# Reading the interface between a nanobody and a YCII-related domain

A helical leucine stood out on the target, a bacterial YCII-related domain-containing protein, as the place where a nanobody's CDR1, CDR2 and framework converged. All structures and binding effects here were computed, and would need experiments to confirm them.

Target sequence: MQFLIFLYDATDAGAQERRARIRPDHLKRAEHFQHANHLLIGGALLNDAGDVIGSAAAIQFDTRAELDEWFNTDPYKLGNVWARMEVHNFRVAPHYNIQPIIKETH

Starting nanobody: EVQLVESGGGLVQPGGSLTLSCAASGSDLSIMFMAWYRQAPGKKRELVAGIFESGVTVYMDSVKGRFTISRDNAKNSVYLQMNSLRAEDTAVYYCAAEDDTPGLKLYWGQGTLVTVSS

Backbone model:
Amino acid sequence: MQFLIFLYDATDAGAQERRARIRPDHLKRAEHFQHANHLLIGGALLNDAGDVIGSAAAIQFDTRAELDEWFNTDPYKLGNVWARMEVHNFRVAPHYNIQPIIKETH
Amino acid sequence: EVQLVESGGGLVQPGGSLTLSCAASGSDLSIMFMAWYRQAPGKKRELVAGIFESGVTVYMDSVKGRFTISRDNAKNSVYLQMNSLRAEDTAVYYCAAEDDTPGLKLYWGQGTLVTVSS
């Protein structure tokens, strides 16, 4: 199943500092999901001034429950960087050559 | 496969202290994240404190300033120092870990009971 997701940052005064502090751990985890073909594209969501206001991704899992678990275990969720996730069922256009999920066994 | 061994739970009076310990073992260990979760009767399991491989820590709001998580990467161990304990801290405390294996593989300990009662 493919999803297009928007992950909106918390808006309190400390939110940008928390994002910067946690970002290395977030990116390390994201790299593992990208290598397994879960995370198809990801990036920062920007406002008109170019400030980071969240994240967006195209991501694939076998079930919606696995997507929710991924969200709830991400360093940005655990560190209160992401306040909420907006989820859309999605189909990537055929010419992007999407590879199947790699099932790690050990 | 990661195995987690917890210790340090018990009965303590309000205002008291406990230290929880958890050691991770297994082959090819690279642990990105270690944490303590808790589950009180009739409630969902919730994150109490976590520590990433980088040493960055996260805490739930109700434990900030009272609990301290620390990590020994050489031993793949995590510790939770719990001070100023309250009745609402009564729960089963679970050690959790995530290794660097791609996918959603959060490993859990068996749990250790912490009871705060006079």

Numbering is sequential along each chain rather than by an antibody scheme, and every swap was in the binder.

That leucine, target L78, met binder F33, L47, F52 and V58. Binder E53 and E98 formed salt bridges with target K28 and R29, respectively, while binder S54 hydrogen-bonded to target D25. In CDR3, binder L104 lay among target F33, F61, E66, E69 and W70.

## Trial 1: F52N and V58L

With F52N and V58L, binding was expected to fall sharply relative to the start. In CDR2, F52 had rested against target D25, P75 and L78, and V58 against target L78 and G79. The variant could not be placed reliably. Asparagine gives up a broad nonpolar face and leucine adds bulk, so either could have spoiled the fit.

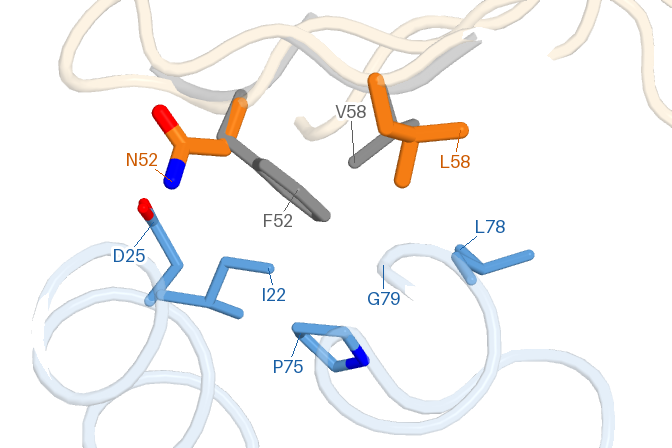
F52N and V58L overlaid on the earlier pose near target D25, P75 and L78, with old side chains gray, new ones orange and target residues blue. The close-ups each come from a single predicted structure, whose polar contacts are dashed; the description keeps to bonds found in a majority of the models.

## Trial 2: G103V and L104S

G103V and L104S produced much looser predicted binding than the start. Binder G103 had only grazed target F33 and H38, whereas L104 had occupied the aromatic patch around target W70. No dependable pose emerged. Serine may have left that patch uncovered, or valine may have strained CDR3.

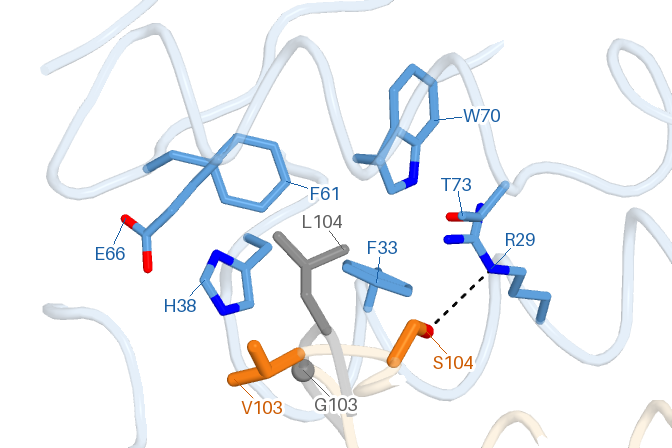
G103V and L104S beside target F33, F61 and W70.

## Trial 3: T57Q and P102R

The T57Q and P102R variant was predicted to bind far less tightly than the start. Binder T57 had brushed target R21, and P102 had leaned on target H32 and A36. The new placement was uncertain, but replacing a compact, rigid proline with a long cation plausibly disrupted CDR3.

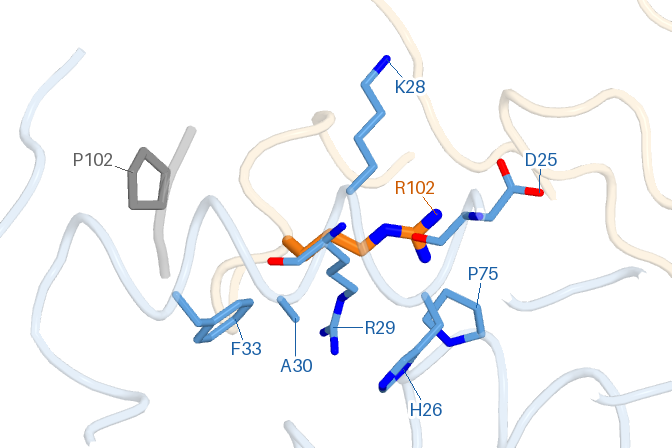
P102R overlaid on the earlier pose near target K28, R29 and F33.

## Trial 4: F52Y and E98Q

For F52Y with E98Q, the computed verdict was strongly destabilizing, so the start remained the best design so far. Tyrosine added a hydroxyl to a ring that had lain against target P75 and L78, and glutamine removed the charge that had paired with target R29. Either could explain why no convincing complex formed.

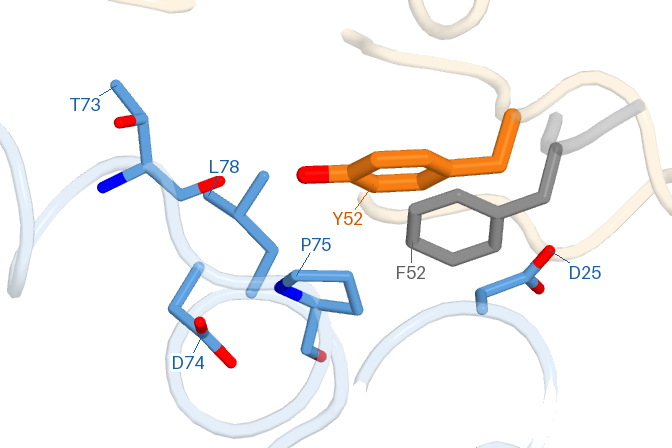
F52Y beside target D25, P75 and L78.

## Trial 5: G103S and K105Y

Once G103S and K105Y were made, binding was expected to increase over the start, and both were carried forward. Like the glycine, binder S103 made only glancing contact, now with target R29, F33 and H106. Neither residue at binder position 105 held the target steadily, and binder D100 lost its packing against target H32. The contacts did not explain the gain.

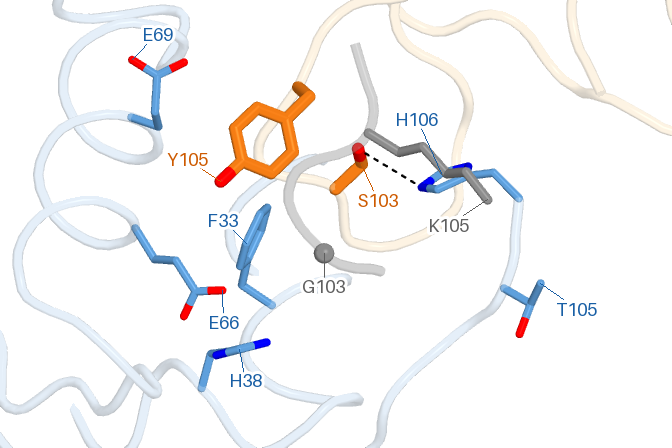
G103S and K105Y near target F33, E66, E69 and H106.

## Trial 6: V56W and P102L

V56W and P102L gave much looser modelled binding than the best design so far. Binder V56 had lain against target R21, and P102 against target H32, A36 and E104. The variant had no trustworthy pose. Both replacements were larger, so crowding was a possible cause, as was losing proline's backbone restraint.

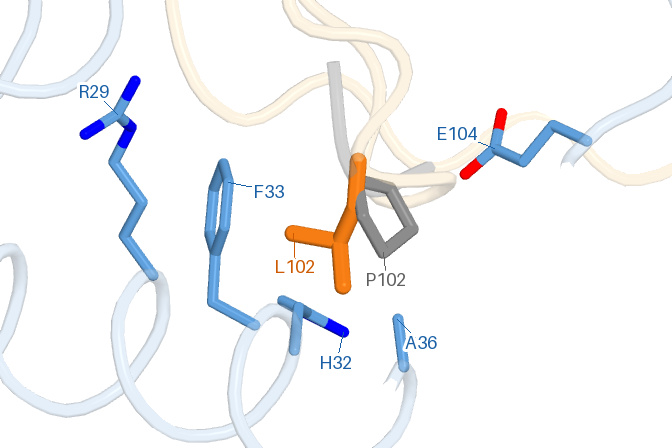
P102L beside target H32, A36 and E104.

## Trial 7: V58R and L106V

Taken together, V58R and L106V were predicted to hold the target far less tightly than the best design so far. Binder V58 had covered target L78 and G79, while binder L106 had skimmed target T73. The new contacts were unresolved, though arginine seemed poorly suited to a small nonpolar surface.

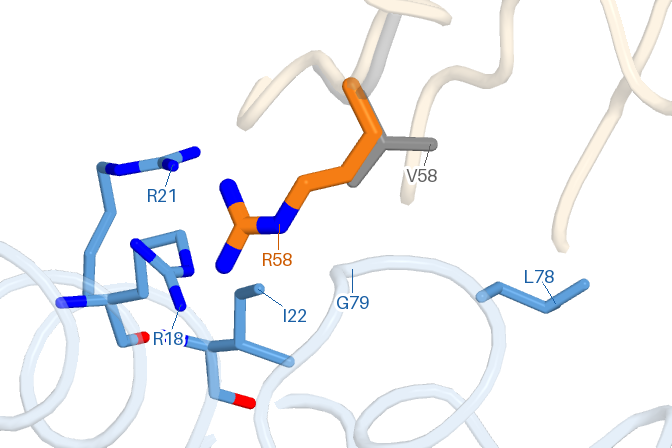
V58R overlaid on the earlier pose near target R21, L78 and G79.

## Trial 8: D100S and L104P

For D100S with L104P, the computed verdict was strongly stabilizing, and both joined the best design so far. Binder S100 gave up D100's backbone hydrogen bond to target H32. Binder P104 kept leucine's packing against target F61, E66, E69 and W70, lost that against target F33, and gained a backbone hydrogen bond to target T73.

Nearby, binder Y105 settled against target E66, and binder P102 traded packing against target H32 and E104 for a backbone hydrogen bond to target H38. Proline may have fixed CDR3 in a favorable shape, although neither swap was tested separately.

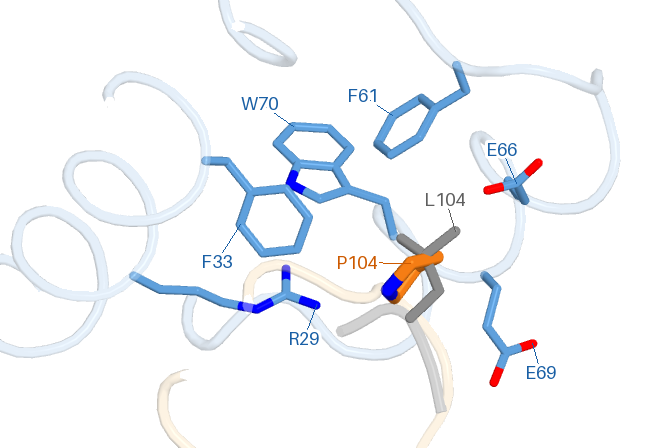
L104P among target F61, E66, E69 and W70.

## Trial 9: F52L and P102Y

With F52L and P102Y, binding was expected to drop far below that of the new best design. Leucine removed the ring facing target P75 and L78, and tyrosine brought bulk where proline had met target F33, A36 and H38. Either mismatch could account for the lack of a reliable pose.

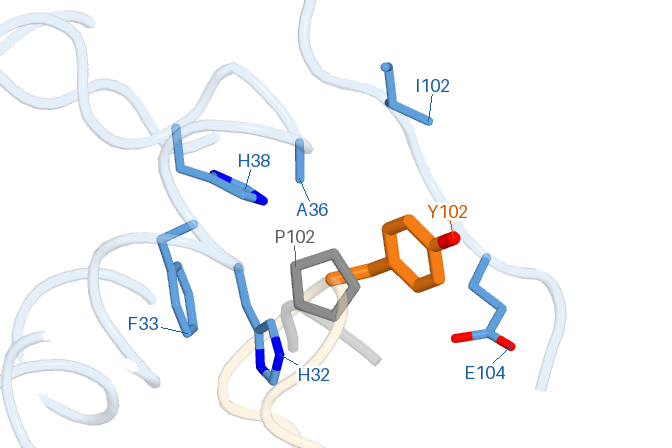
P102Y near target F33, A36 and H38.

## Trial 10: F52V and S54H

F52V and S54H produced much looser predicted binding than the best design so far, with no settled placement. Valine probably could not span target D25, P75 and L78 as phenylalanine had, and histidine may have been too large to reproduce serine's hydrogen bond to target D25.

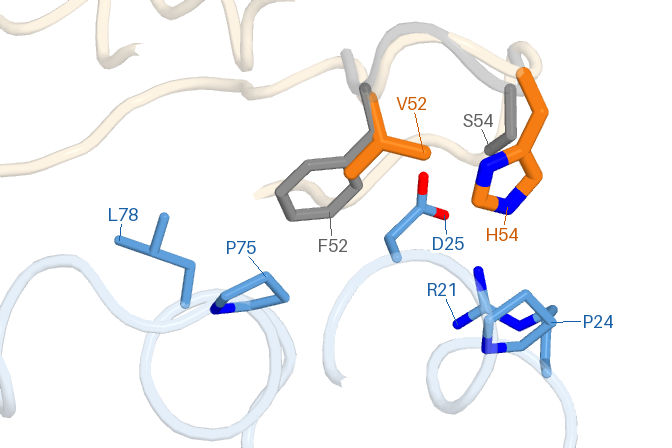
F52V and S54H overlaid on the earlier pose near target D25, P75 and L78.

## Trial 11: S54D and S100T

The S54D and S100T variant was predicted to bind far less tightly than the best design so far. Binder S54 had bonded to target D25, whereas S100 had merely brushed target H32. Repulsion between the aspartates was a natural suspect, but the paired swaps and uncertain pose left that unproven.

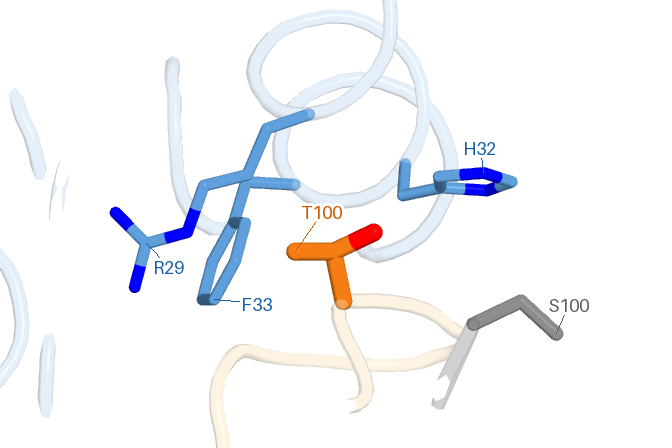
S100T overlaid on the earlier pose near target R29, H32 and F33.

## Trial 12: E53Y and L106V

For E53Y with L106V, the computed verdict was destabilizing relative to the best design so far. Tyrosine still lay against target K28, but the salt bridge was gone. Binder V106 maintained leucine's contact with target T73, although binder P104 lost its hydrogen bond there and V58 its packing against target L78. New contacts, including binder P104 against target F33, apparently did not compensate.

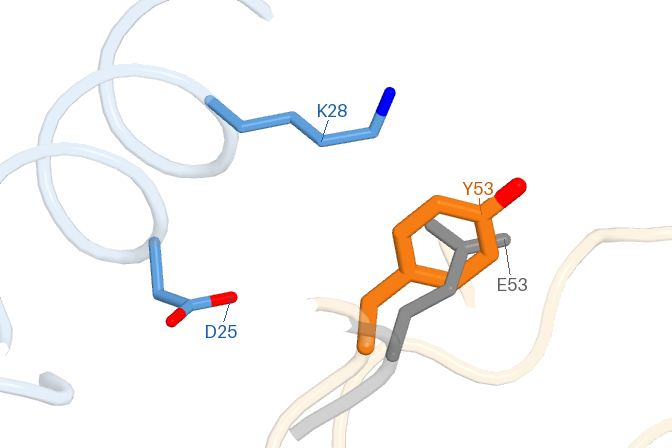
E53Y beside target D25 and K28.

## Trial 13: Y105F

With Y105F, binding was expected to stay level with the best design so far, and tyrosine was retained. Both rings rested against target E66 and E69, suggesting that the hydroxyl contributed little at this CDR3 position.

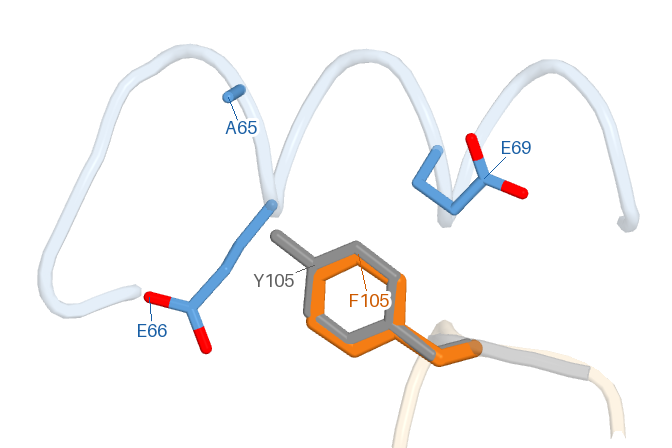
Y105F beside target E66 and E69.

## Trial 14: E53D and Y107P

E53D and Y107P gave much looser modelled binding than the best design so far, and no credible pose. Aspartate kept the charge but may have fallen short of target K28. Binder Y107 had made no lasting target contact, yet proline there could have distorted the base of CDR3.

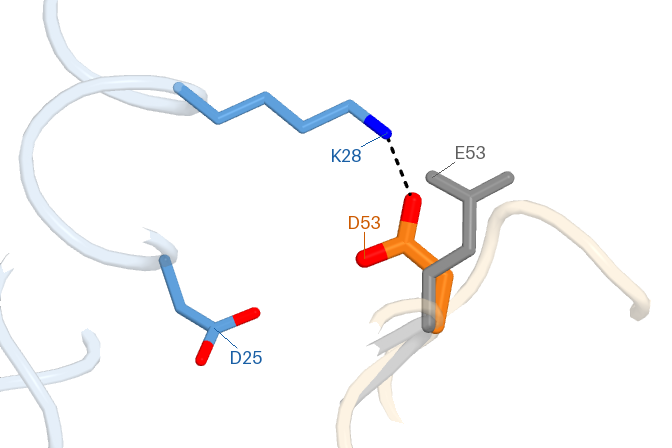
E53D beside target D25 and K28.

## Trial 15: S54R

Taken alone, S54R was predicted to bind far less tightly than the best design so far. Serine's hydroxyl had bonded to target D25, and the arginine variant could not be positioned reliably. Since even an opposite charge failed, this CDR2 site probably required a small side chain.

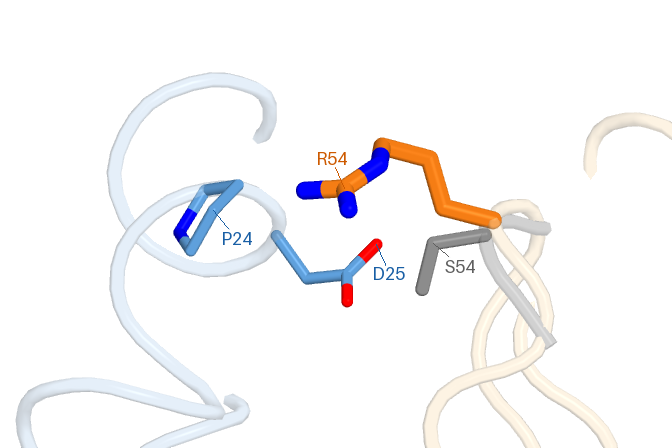
S54R beside target P24 and D25.

## Trial 16: V56T

For V56T, the computed verdict was neutral, and the best design so far kept valine. Packing against target R21 gave way to light contact with target R21, I22 and D25. Binder F52 also lost packing against target L78, and P102 its bond to target H38. Threonine's similar shape may explain the tolerance.

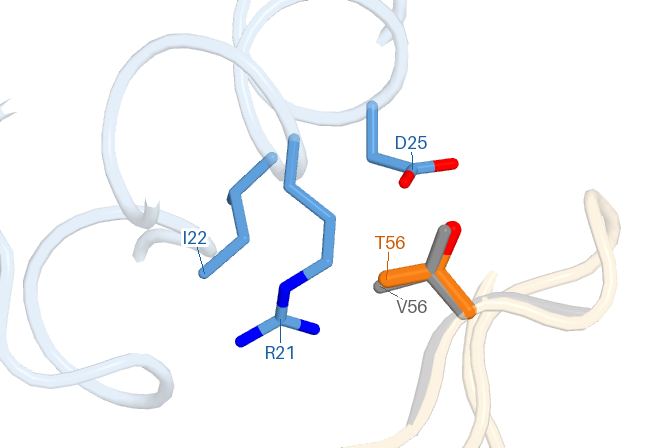
V56T near target R21, I22 and D25.

## Trial 17: V58I and T101S

Once V58I and T101S were made, binding was expected to fall steeply from the best design so far. Binder V58 had met target L78 and G79, and T101 had both packed against and hydrogen-bonded to target H106. No firm pose remained. Isoleucine may have crowded its site, but the contacts did not explain so large an effect.

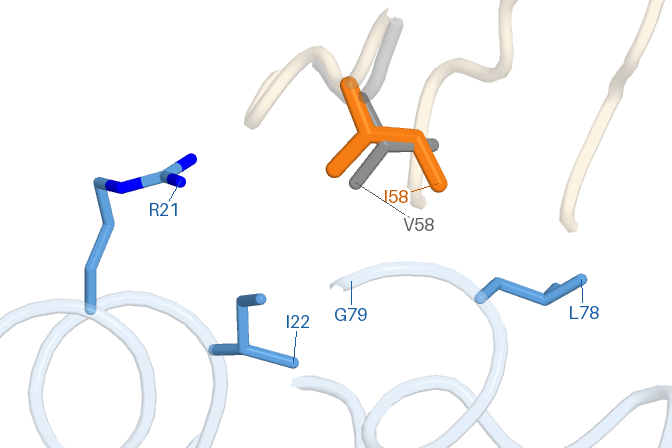
V58I overlaid on the earlier pose near target L78 and G79.

## Trial 18: L29N

L29N produced predicted binding equivalent to the best design so far and was not kept. This CDR1 position lost its contact with target H106, while binder P102 exchanged its bond to target H38 for packing against target E104. The leucine's contact appeared dispensable.

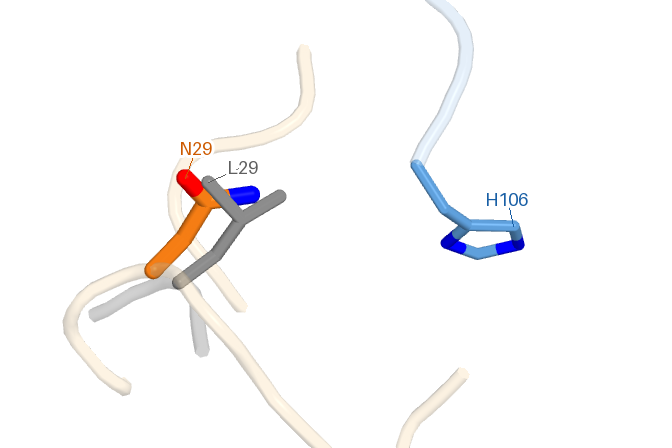
L29N near target H106.

## Trial 19: F33M

On its own, binder F33M was predicted to bind more tightly than the best design so far, and it was kept. The CDR1 phenylalanine had pressed against target L78, which methionine only grazed. Elsewhere, binder S54 gained a backbone hydrogen bond to target D25, T101 met target E104, and P102 regained target H32 while losing its bond to target H38. A flexible side chain may have let neighboring loops settle more closely.

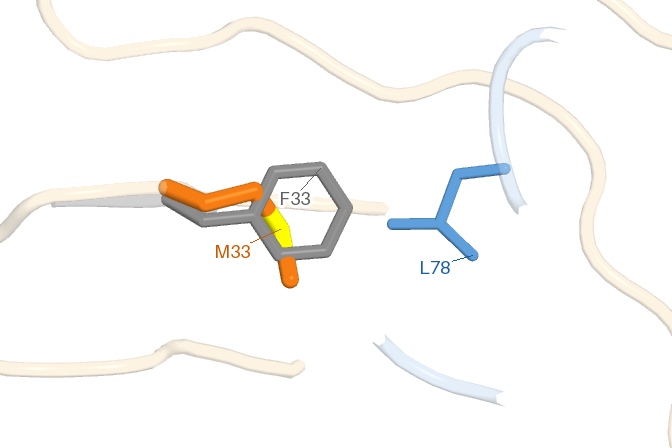
F33M beside target L78.

## The overall best design

The best design carried F33M, D100S, G103S, L104P and K105Y. It was predicted to bind far better than the start, with a confidently modelled interface.

Final sequence: EVQLVESGGGLVQPGGSLTLSCAASGSDLSIMMMAWYRQAPGKKRELVAGIFESGVTVYMDSVKGRFTISRDNAKNSVYLQMNSLRAEDTAVYYCAAEDSTPSPYLYWGQGTLVTVSS

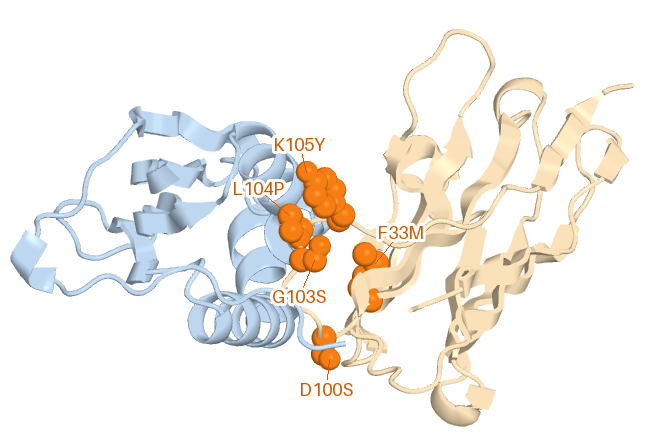
The final complex, with the target pale blue, the binder pale orange and side chains differing from the start as orange spheres.

## What this target wants from a binder

In CDR2, the predictions favored phenylalanine at 52 and valine at 58 around target L78, a small hydrogen-bonding serine at 54 for target D25, and glutamate at 53 for target K28. In CDR1, they preferred methionine to phenylalanine at 33.

In CDR3, they favored glutamate at 98 for target R29, proline at 102 against target H32, F33 and A36, and proline at 104 against target F61 and W70, accompanied by serines at binder 100 and 103. Either tyrosine or phenylalanine served at binder 105, beside target E66 and E69.

The predictions argued most directly against arginine at binder 54. They also disfavored every variant that replaced binder F52, E53, E98 or P102, or enlarged V58, although those warnings all came from paired swaps and could not be assigned to one position.